# Fitting a minibinder to a partly greasy, partly acidic helix

A surface that mixes hydrophobic side chains with aspartates and histidines sets a binder two tasks at once: it must cover the nonpolar patches, and it must leave the polar groups with either water or a partner. Here that surface is a helix and its surroundings on a GNAT family acetyltransferase from Bacteroidota. All structures and binding effects described are computational predictions, with no experimental measurement behind them.

Target sequence: MIYTTVTTHQELEQIHALNKANVKQNFTADQMQQNGFLTWLYSLELLQQLHQLAPSVIAKDGDVVAGYALVTPREAAAFHADLQLMISHTDDMVYNGKPLKAYDYYIMGGICVHADYRGQGLVNGLYLHHKTVYSPRYFPLVTEISTSNTRSQAAHEKVGFRTIHTYNDGVDDWNVVVWDWA

Starting minibinder, 64 residues: SSRRFEVRDDDGRLIARVDDRGRVVQNNDPDWTIRTFNSPDGRTLYVAASREDNVSFFFEFELQ

Modelled complex:
């Protein structure tokens, strides 16, 4: 398994395909009808815009993208209203006695491991590569995890993320979690 | 001041109405997802309206 950053358009196309499949895999048709969870679906255009700001982190098995963890700098607020909302409230959250906007933080906008590669430590590998590439430029790393997604919460805590806030956005309840690179 | 805020597209078509707590009180077009956040100081309601085809709008409503 090779952890790297996106360098080709074909890799963005594979991320897009995984993102779409991940939404379907998280919910059955009945669960999707009952719960209405269709959040963080990224168009290929949005992935291209994010890439122009900073390349996202991927795990590769040969030419196959086995997993990704998107890099979403704060400038991405201009690209999509959902990102603008997330960044607007994240800016005001208190971390170490100061609002997060006082720091050069960035957001992990979406993480996914291909179904065939689960259970192999890819989440940890993707985040370690985030630290390798982006810790000189950004501090801290922020993401949001649905409170109903206890598997993701546990995986993020194992990496070193800790919850600083919980909120409801009218669609879901979110844990806001921070990793300070330690 | 009103406890209802209108969420409209760039043609002025009503998407939804939300209250001052960010709850959707009228959904005029179910193709849109409405997300909200009340600022910690209670003075601003933020609203994001988005669709699967990457059309999205952001609103800031001043609360009185």

The binder lays a β-sheet across the target helix that runs from A81 to D92. Each design makes one mutation in the parent, the best binder up to that point.

## The sheet against the helix

The first design carries F37M, in strand 4 of the binder, where the phenylalanine rests against target H89. The modelled interaction gets stronger, and this design becomes the parent. M37 keeps that contact and also reaches target L85 and Y167, perhaps because a flexible chain fits between them better than a rigid ring.

Other contacts shift too. Binder P40 now meets target H89, and binder Y46 meets target L85 and S88. Binder R35 loses touch with target V171 and D169, giving up its salt bridge to the latter.

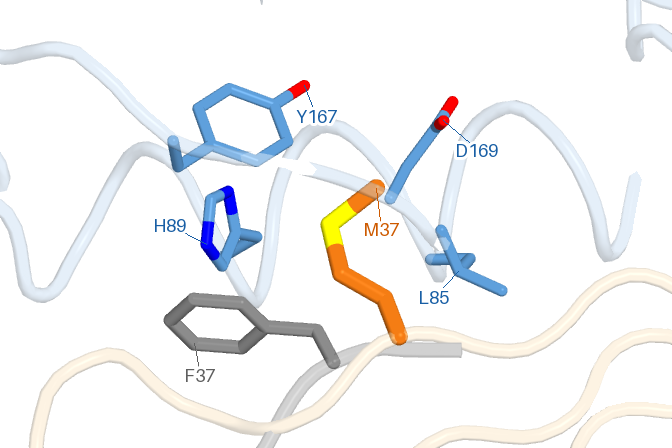
F37M near target L85, H89, Y167 and D169, with the old side chain gray, the new one orange and target residues blue. Dashes in these pictures mark polar contacts in a single prediction; the text follows the consensus of the predictions, so the two can differ.

Y46Q replaces a strand 5 tyrosine that lies on target L85 and S88 and hydrogen-bonds to target D92. The mutation is predicted to be strongly deleterious, and no reliable binding pose emerges. Glutamine can form hydrogen bonds, but it probably lacks the reach and broad face that let tyrosine serve polar and nonpolar neighbors together.

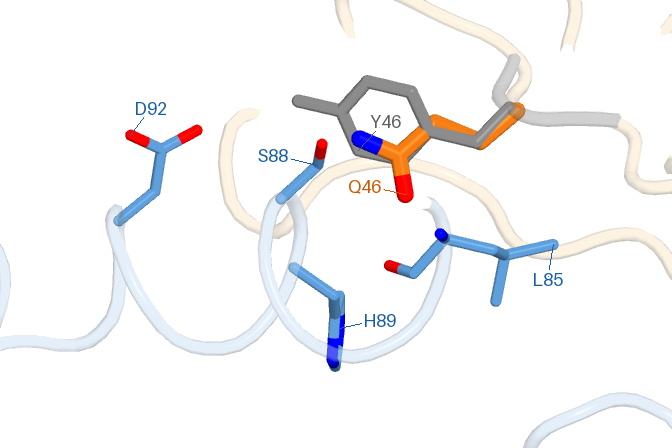
Y46Q laid onto the parent's pose, beside target L85, S88, H89 and D92.

In strand 6, S56E changes a serine that touches target H80 and A81 and hydrogen-bonds to the A81 backbone. The modelled interaction gets much weaker, leaving the binder's placement uncertain. Glutamate may be too long for a spot so near the target's main chain, and its charge may add to the cost.

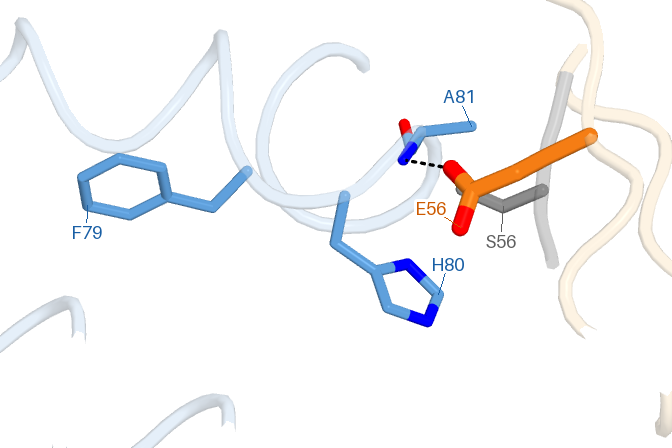
S56E with target F79, H80 and A81.

Next door, F57I alters a residue that only grazes target A81. This mutation is expected to help, and it joins M37 in the parent. Isoleucine makes the same marginal contact, so the contacts do not explain the gain. One possibility is that a β-branched residue, well suited to strands, steadies this part of the sheet.

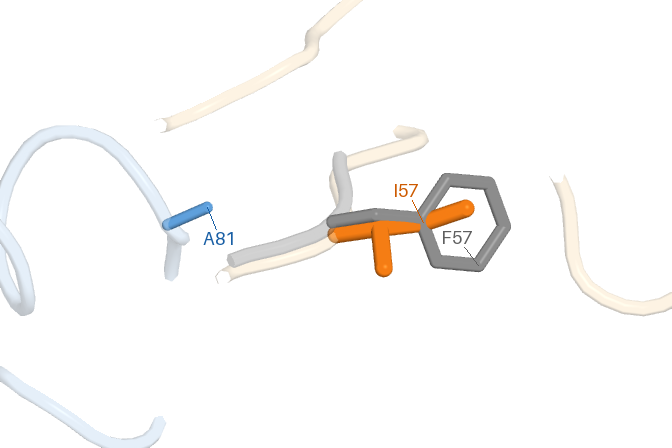
F57I with target A81.

Y46Q is now made in the parent containing I57, where the tyrosine covers target L85, S88 and H89 and hydrogen-bonds to target D92. The modelled interaction becomes far weaker, with no dependable pose. Seeing this in both backgrounds supports the idea that the ring, its hydroxyl or both matter here.

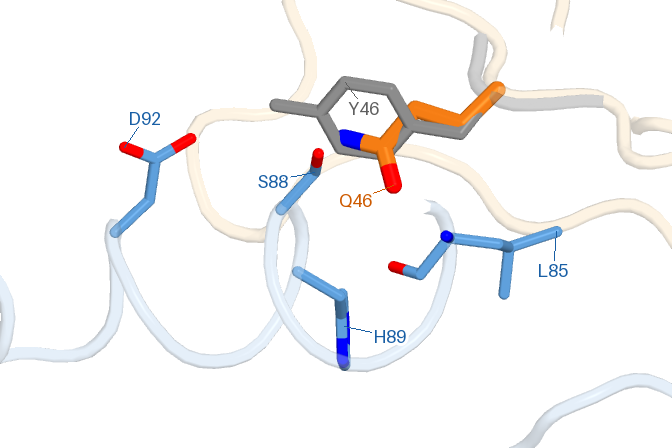
Y46Q superimposed on the parent's pose, with target L85, S88, H89 and D92.

A48I enlarges a strand 5 alanine whose methyl group sits against target A81, D82 and L85. It is expected to hurt badly, and the binder can no longer be placed with confidence. The sheet probably comes so close to the helix here that extra bulk pushes them apart, even when that bulk is hydrophobic.

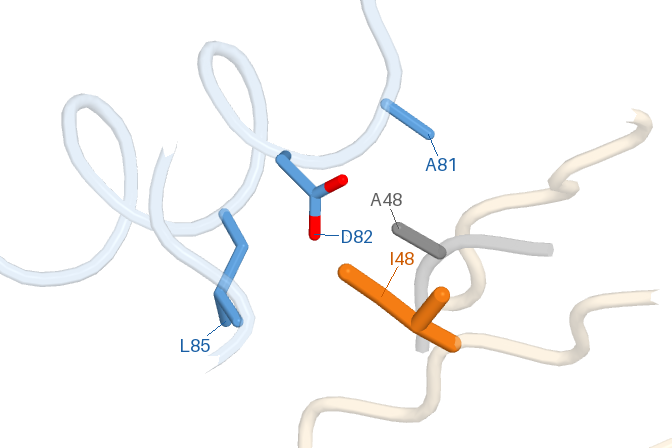
A48I facing target A81, D82 and L85.

## Along strand 6

V55T swaps a methyl group for a hydroxyl at a binder position with no persistent target contact. The mutation is predicted to be neutral, and the parent keeps valine. Threonine finds no steady partner either, and its similar branched shape presumably serves the strand equally well.

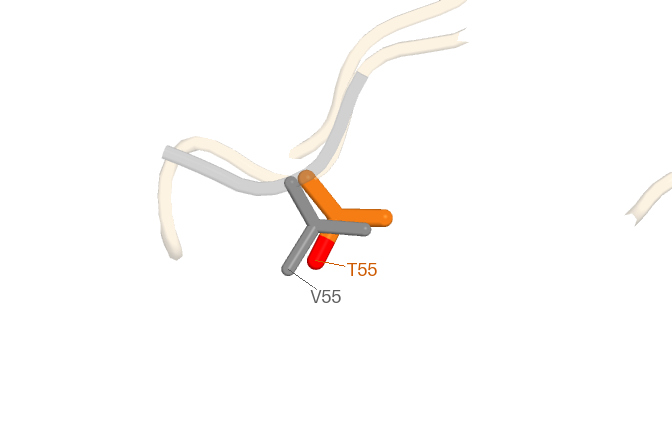
V55T, with no target residue near enough to be drawn.

F58V shrinks a side chain whose ring spreads over target A81, Q84 and L85. The predicted effect is severely deleterious, and no clear bound arrangement remains. Valine is hydrophobic and favors strands, but it is probably too short to cover this patch.

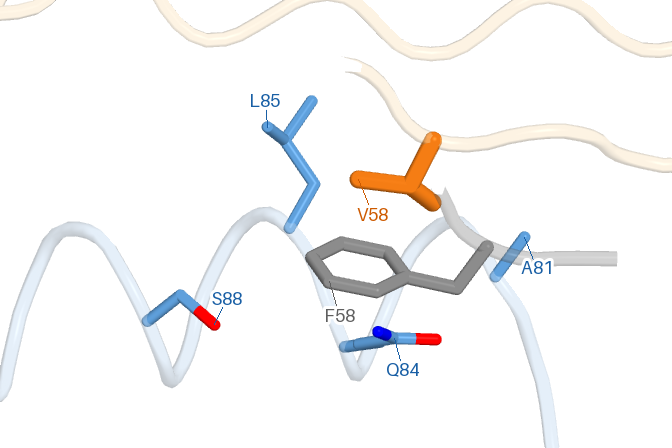
F58V opposite target A81, Q84, L85 and S88.

F58L puts a longer aliphatic chain in place of the same ring over target A81, Q84 and L85. The modelled interaction again gets much weaker, and the pose is unresolved. Together with valine, this suggests that the patch calls for the size or flatness of an aromatic ring as well as its hydrophobicity.

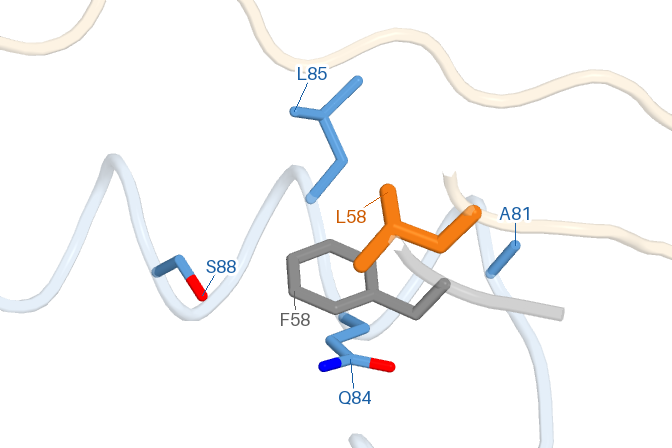
F58L opposite target A81, Q84, L85 and S88.

## Strand 4 and the adjoining loop

M37L changes the methionine lodged among target L85, H89 and Y167. It is predicted to be beneficial, so the parent now carries L37 and I57. Leucine holds the same contacts and adds target D169, while binder A48 loses its contact with target D82. A compact, branched chain may fit this hollow better than phenylalanine while giving up less freedom on binding than methionine.

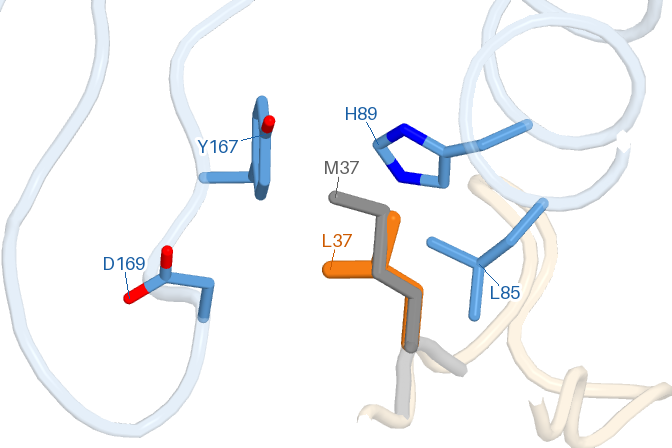
M37L among target L85, H89, Y167 and D169.

R35D reverses the charge of a strand 4 arginine that leans on target D82 and forms a salt bridge with it. The modelled interaction weakens sharply, and no trustworthy pose is found. The likely reason is that a short acidic side chain both removes the ion pair and faces a like charge.

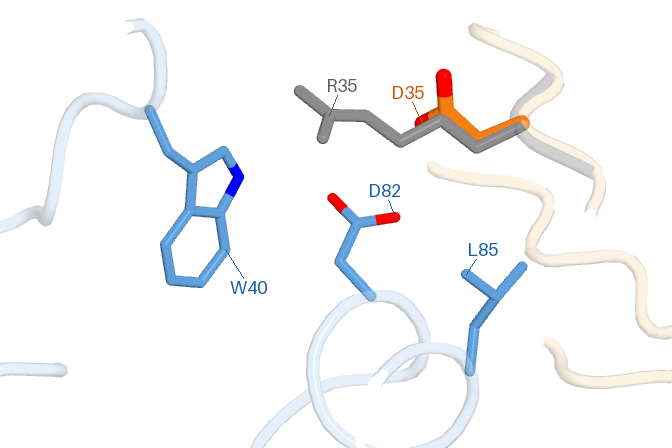
R35D laid onto the parent's pose, near target W40, D82 and L85.

S39G removes the side chain of a binder loop serine that merely brushes target H89 and D92. The mutation is expected to hurt greatly, and the binding geometry becomes uncertain. Such light contacts do not account for the loss. Glycine may loosen the loop that presents binder P40 to the helix.

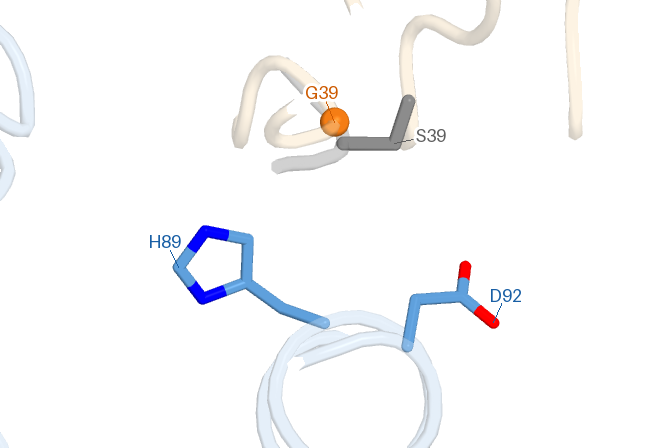
S39G overlaid on the parent's pose, with target H89 and D92.

S39N gives that serine, at the fringe of target H89 and D92, a larger polar replacement. This too is predicted to be highly deleterious, with no well-defined complex. Since both a smaller and a larger residue fare poorly, the loop's shape may depend on serine's particular size and hydroxyl group.

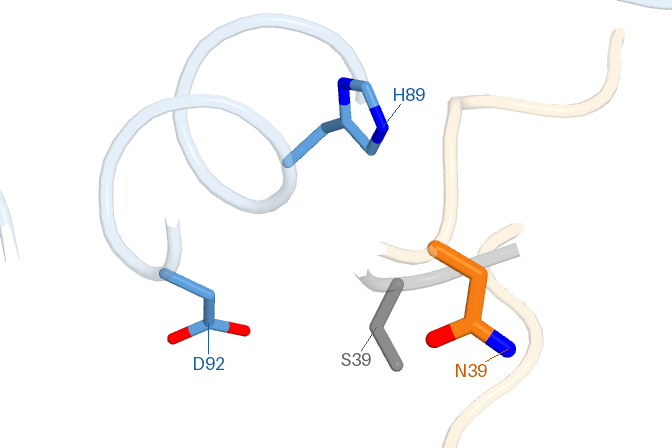
S39N overlaid on the parent's pose, with target H89 and D92.

## Around target H80 to L85

S56Q lengthens the serine that nestles against target H80 and A81 and hydrogen-bonds to the A81 backbone. The modelled interaction gets far weaker. Glutamine keeps the backbone bond and the H80 contact, and even adds a hydrogen bond to H80, but loses the packing against A81. Because it is uncharged, length looks like the problem it shares with glutamate. An extra hydrogen bond need not make a better interface.

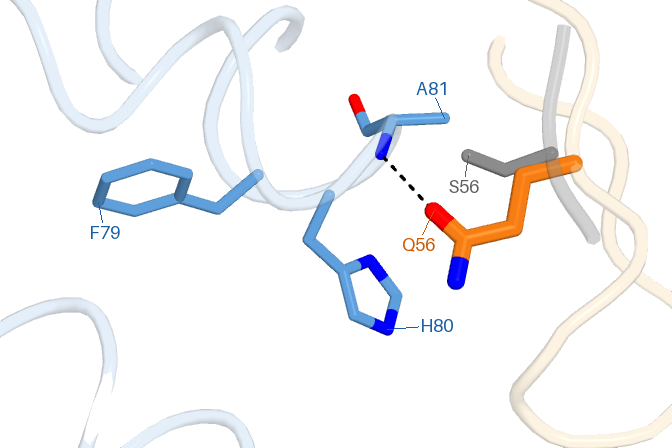
S56Q with target F79, H80 and A81.

A48R introduces a long, positive side chain where alanine meets target A81 and L85. The mutation is predicted to be very deleterious, and the binder has no convincing placement. Although target D82 is nearby as a possible partner, arginine, like isoleucine, probably has no room.

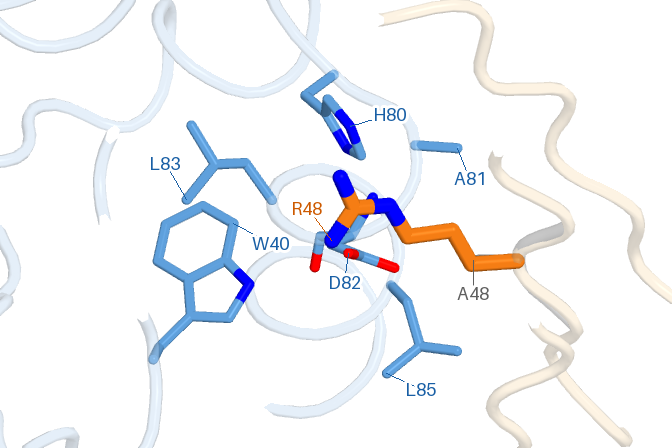
A48R laid onto the parent's pose, surrounded by target W40, H80, A81, D82, L83 and L85.

S56G strips away the serine side chain beside target H80 and A81. The predicted effect is neutral, and serine stays in the parent. Glycine only skims target A81, while binder S50 gains a hydrogen bond to target D82 that may offset the lost contacts. Across the variants at this position, smallness seems to matter more than hydrogen bonding.

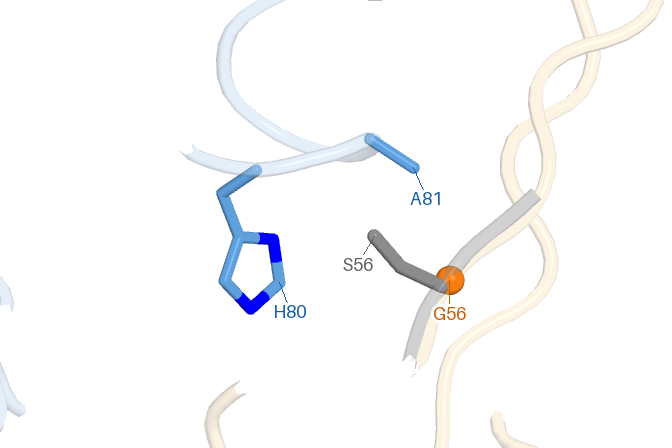
S56G with target H80 and A81.

R35Q places an uncharged amide where arginine pairs with target D82. It is expected to hurt substantially, and no reliable pose results. Repulsion alone is therefore unlikely to explain the aspartate result: this position appears to need arginine's positive charge, its reach or both.

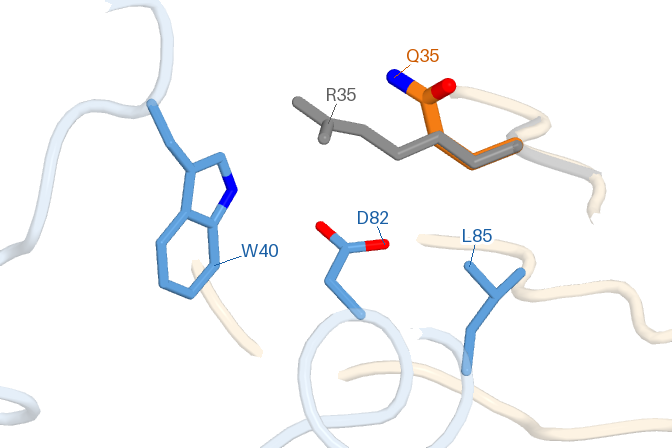
R35Q superimposed on the parent's pose, near target W40, D82 and L85.

F58D exchanges the ring over target A81, Q84 and L85 for a small carboxylate. The modelled interaction becomes much weaker, and the binder's position is left in doubt. As with valine and leucine, the aromatic cover is gone, and holding a charge against a largely nonpolar patch probably costs more still.

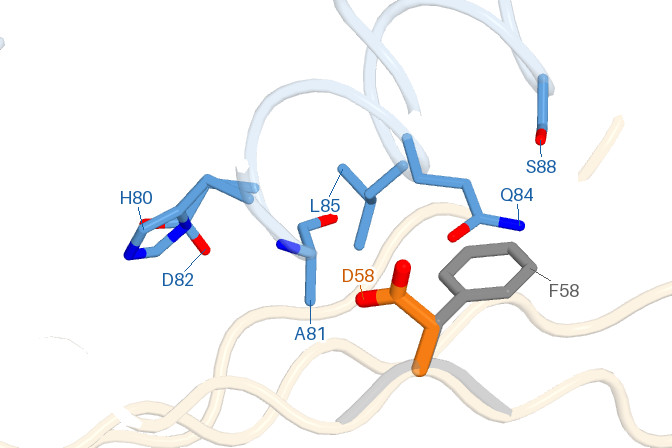
F58D laid onto the parent's pose, with target H80, A81, D82, Q84, L85 and S88.

## The whole interface

The best design of the series differs from the start by F37L, reached by way of methionine, and F57I. Its modelled interaction is far stronger than that of the starting binder, and its interface is predicted with confidence.

Final sequence: SSRRFEVRDDDGRLIARVDDRGRVVQNNDPDWTIRTLNSPDGRTLYVAASREDNVSIFFEFELQ

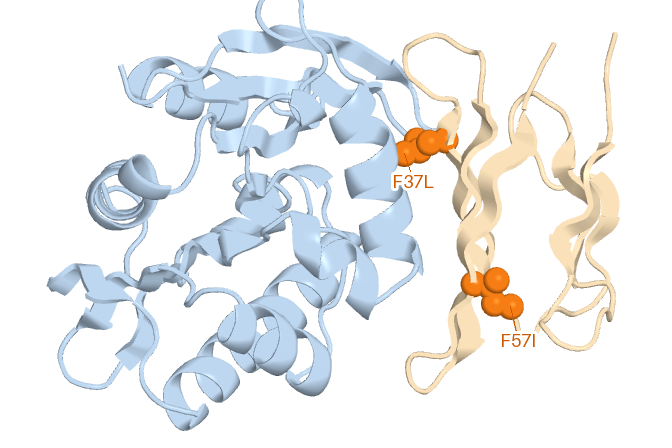
The final complex, with the target pale blue, the binder pale orange and the side chains changed by F37L and F57I as orange spheres.

The predictions favor a binder that surrounds target L85 with nonpolar side chains of well-matched size. Leucine is the best residue tried at binder position 37, where it also meets target H89, Y167 and D169. Aromatic rings are preferred at binder Y46 and F58, with a small alanine at position 48. The helix's acidic residues get polar partners: binder R35 forms a salt bridge with target D82, and binder Y46 hydrogen-bonds to target D92.

Around this core, the predictions favor serine or glycine at binder position 56, isoleucine over phenylalanine at 57, and serine at 39. That serine lies between binder N38, whose backbone hydrogen-bonds to target H89, and binder P40, which rests on target H89, D92 and M93. They argue against adding bulk at binder positions 48 or 56, giving up the rings at 46 or 58, neutralizing or reversing the charge at 35, and treating S39 as free to change because it touches so little.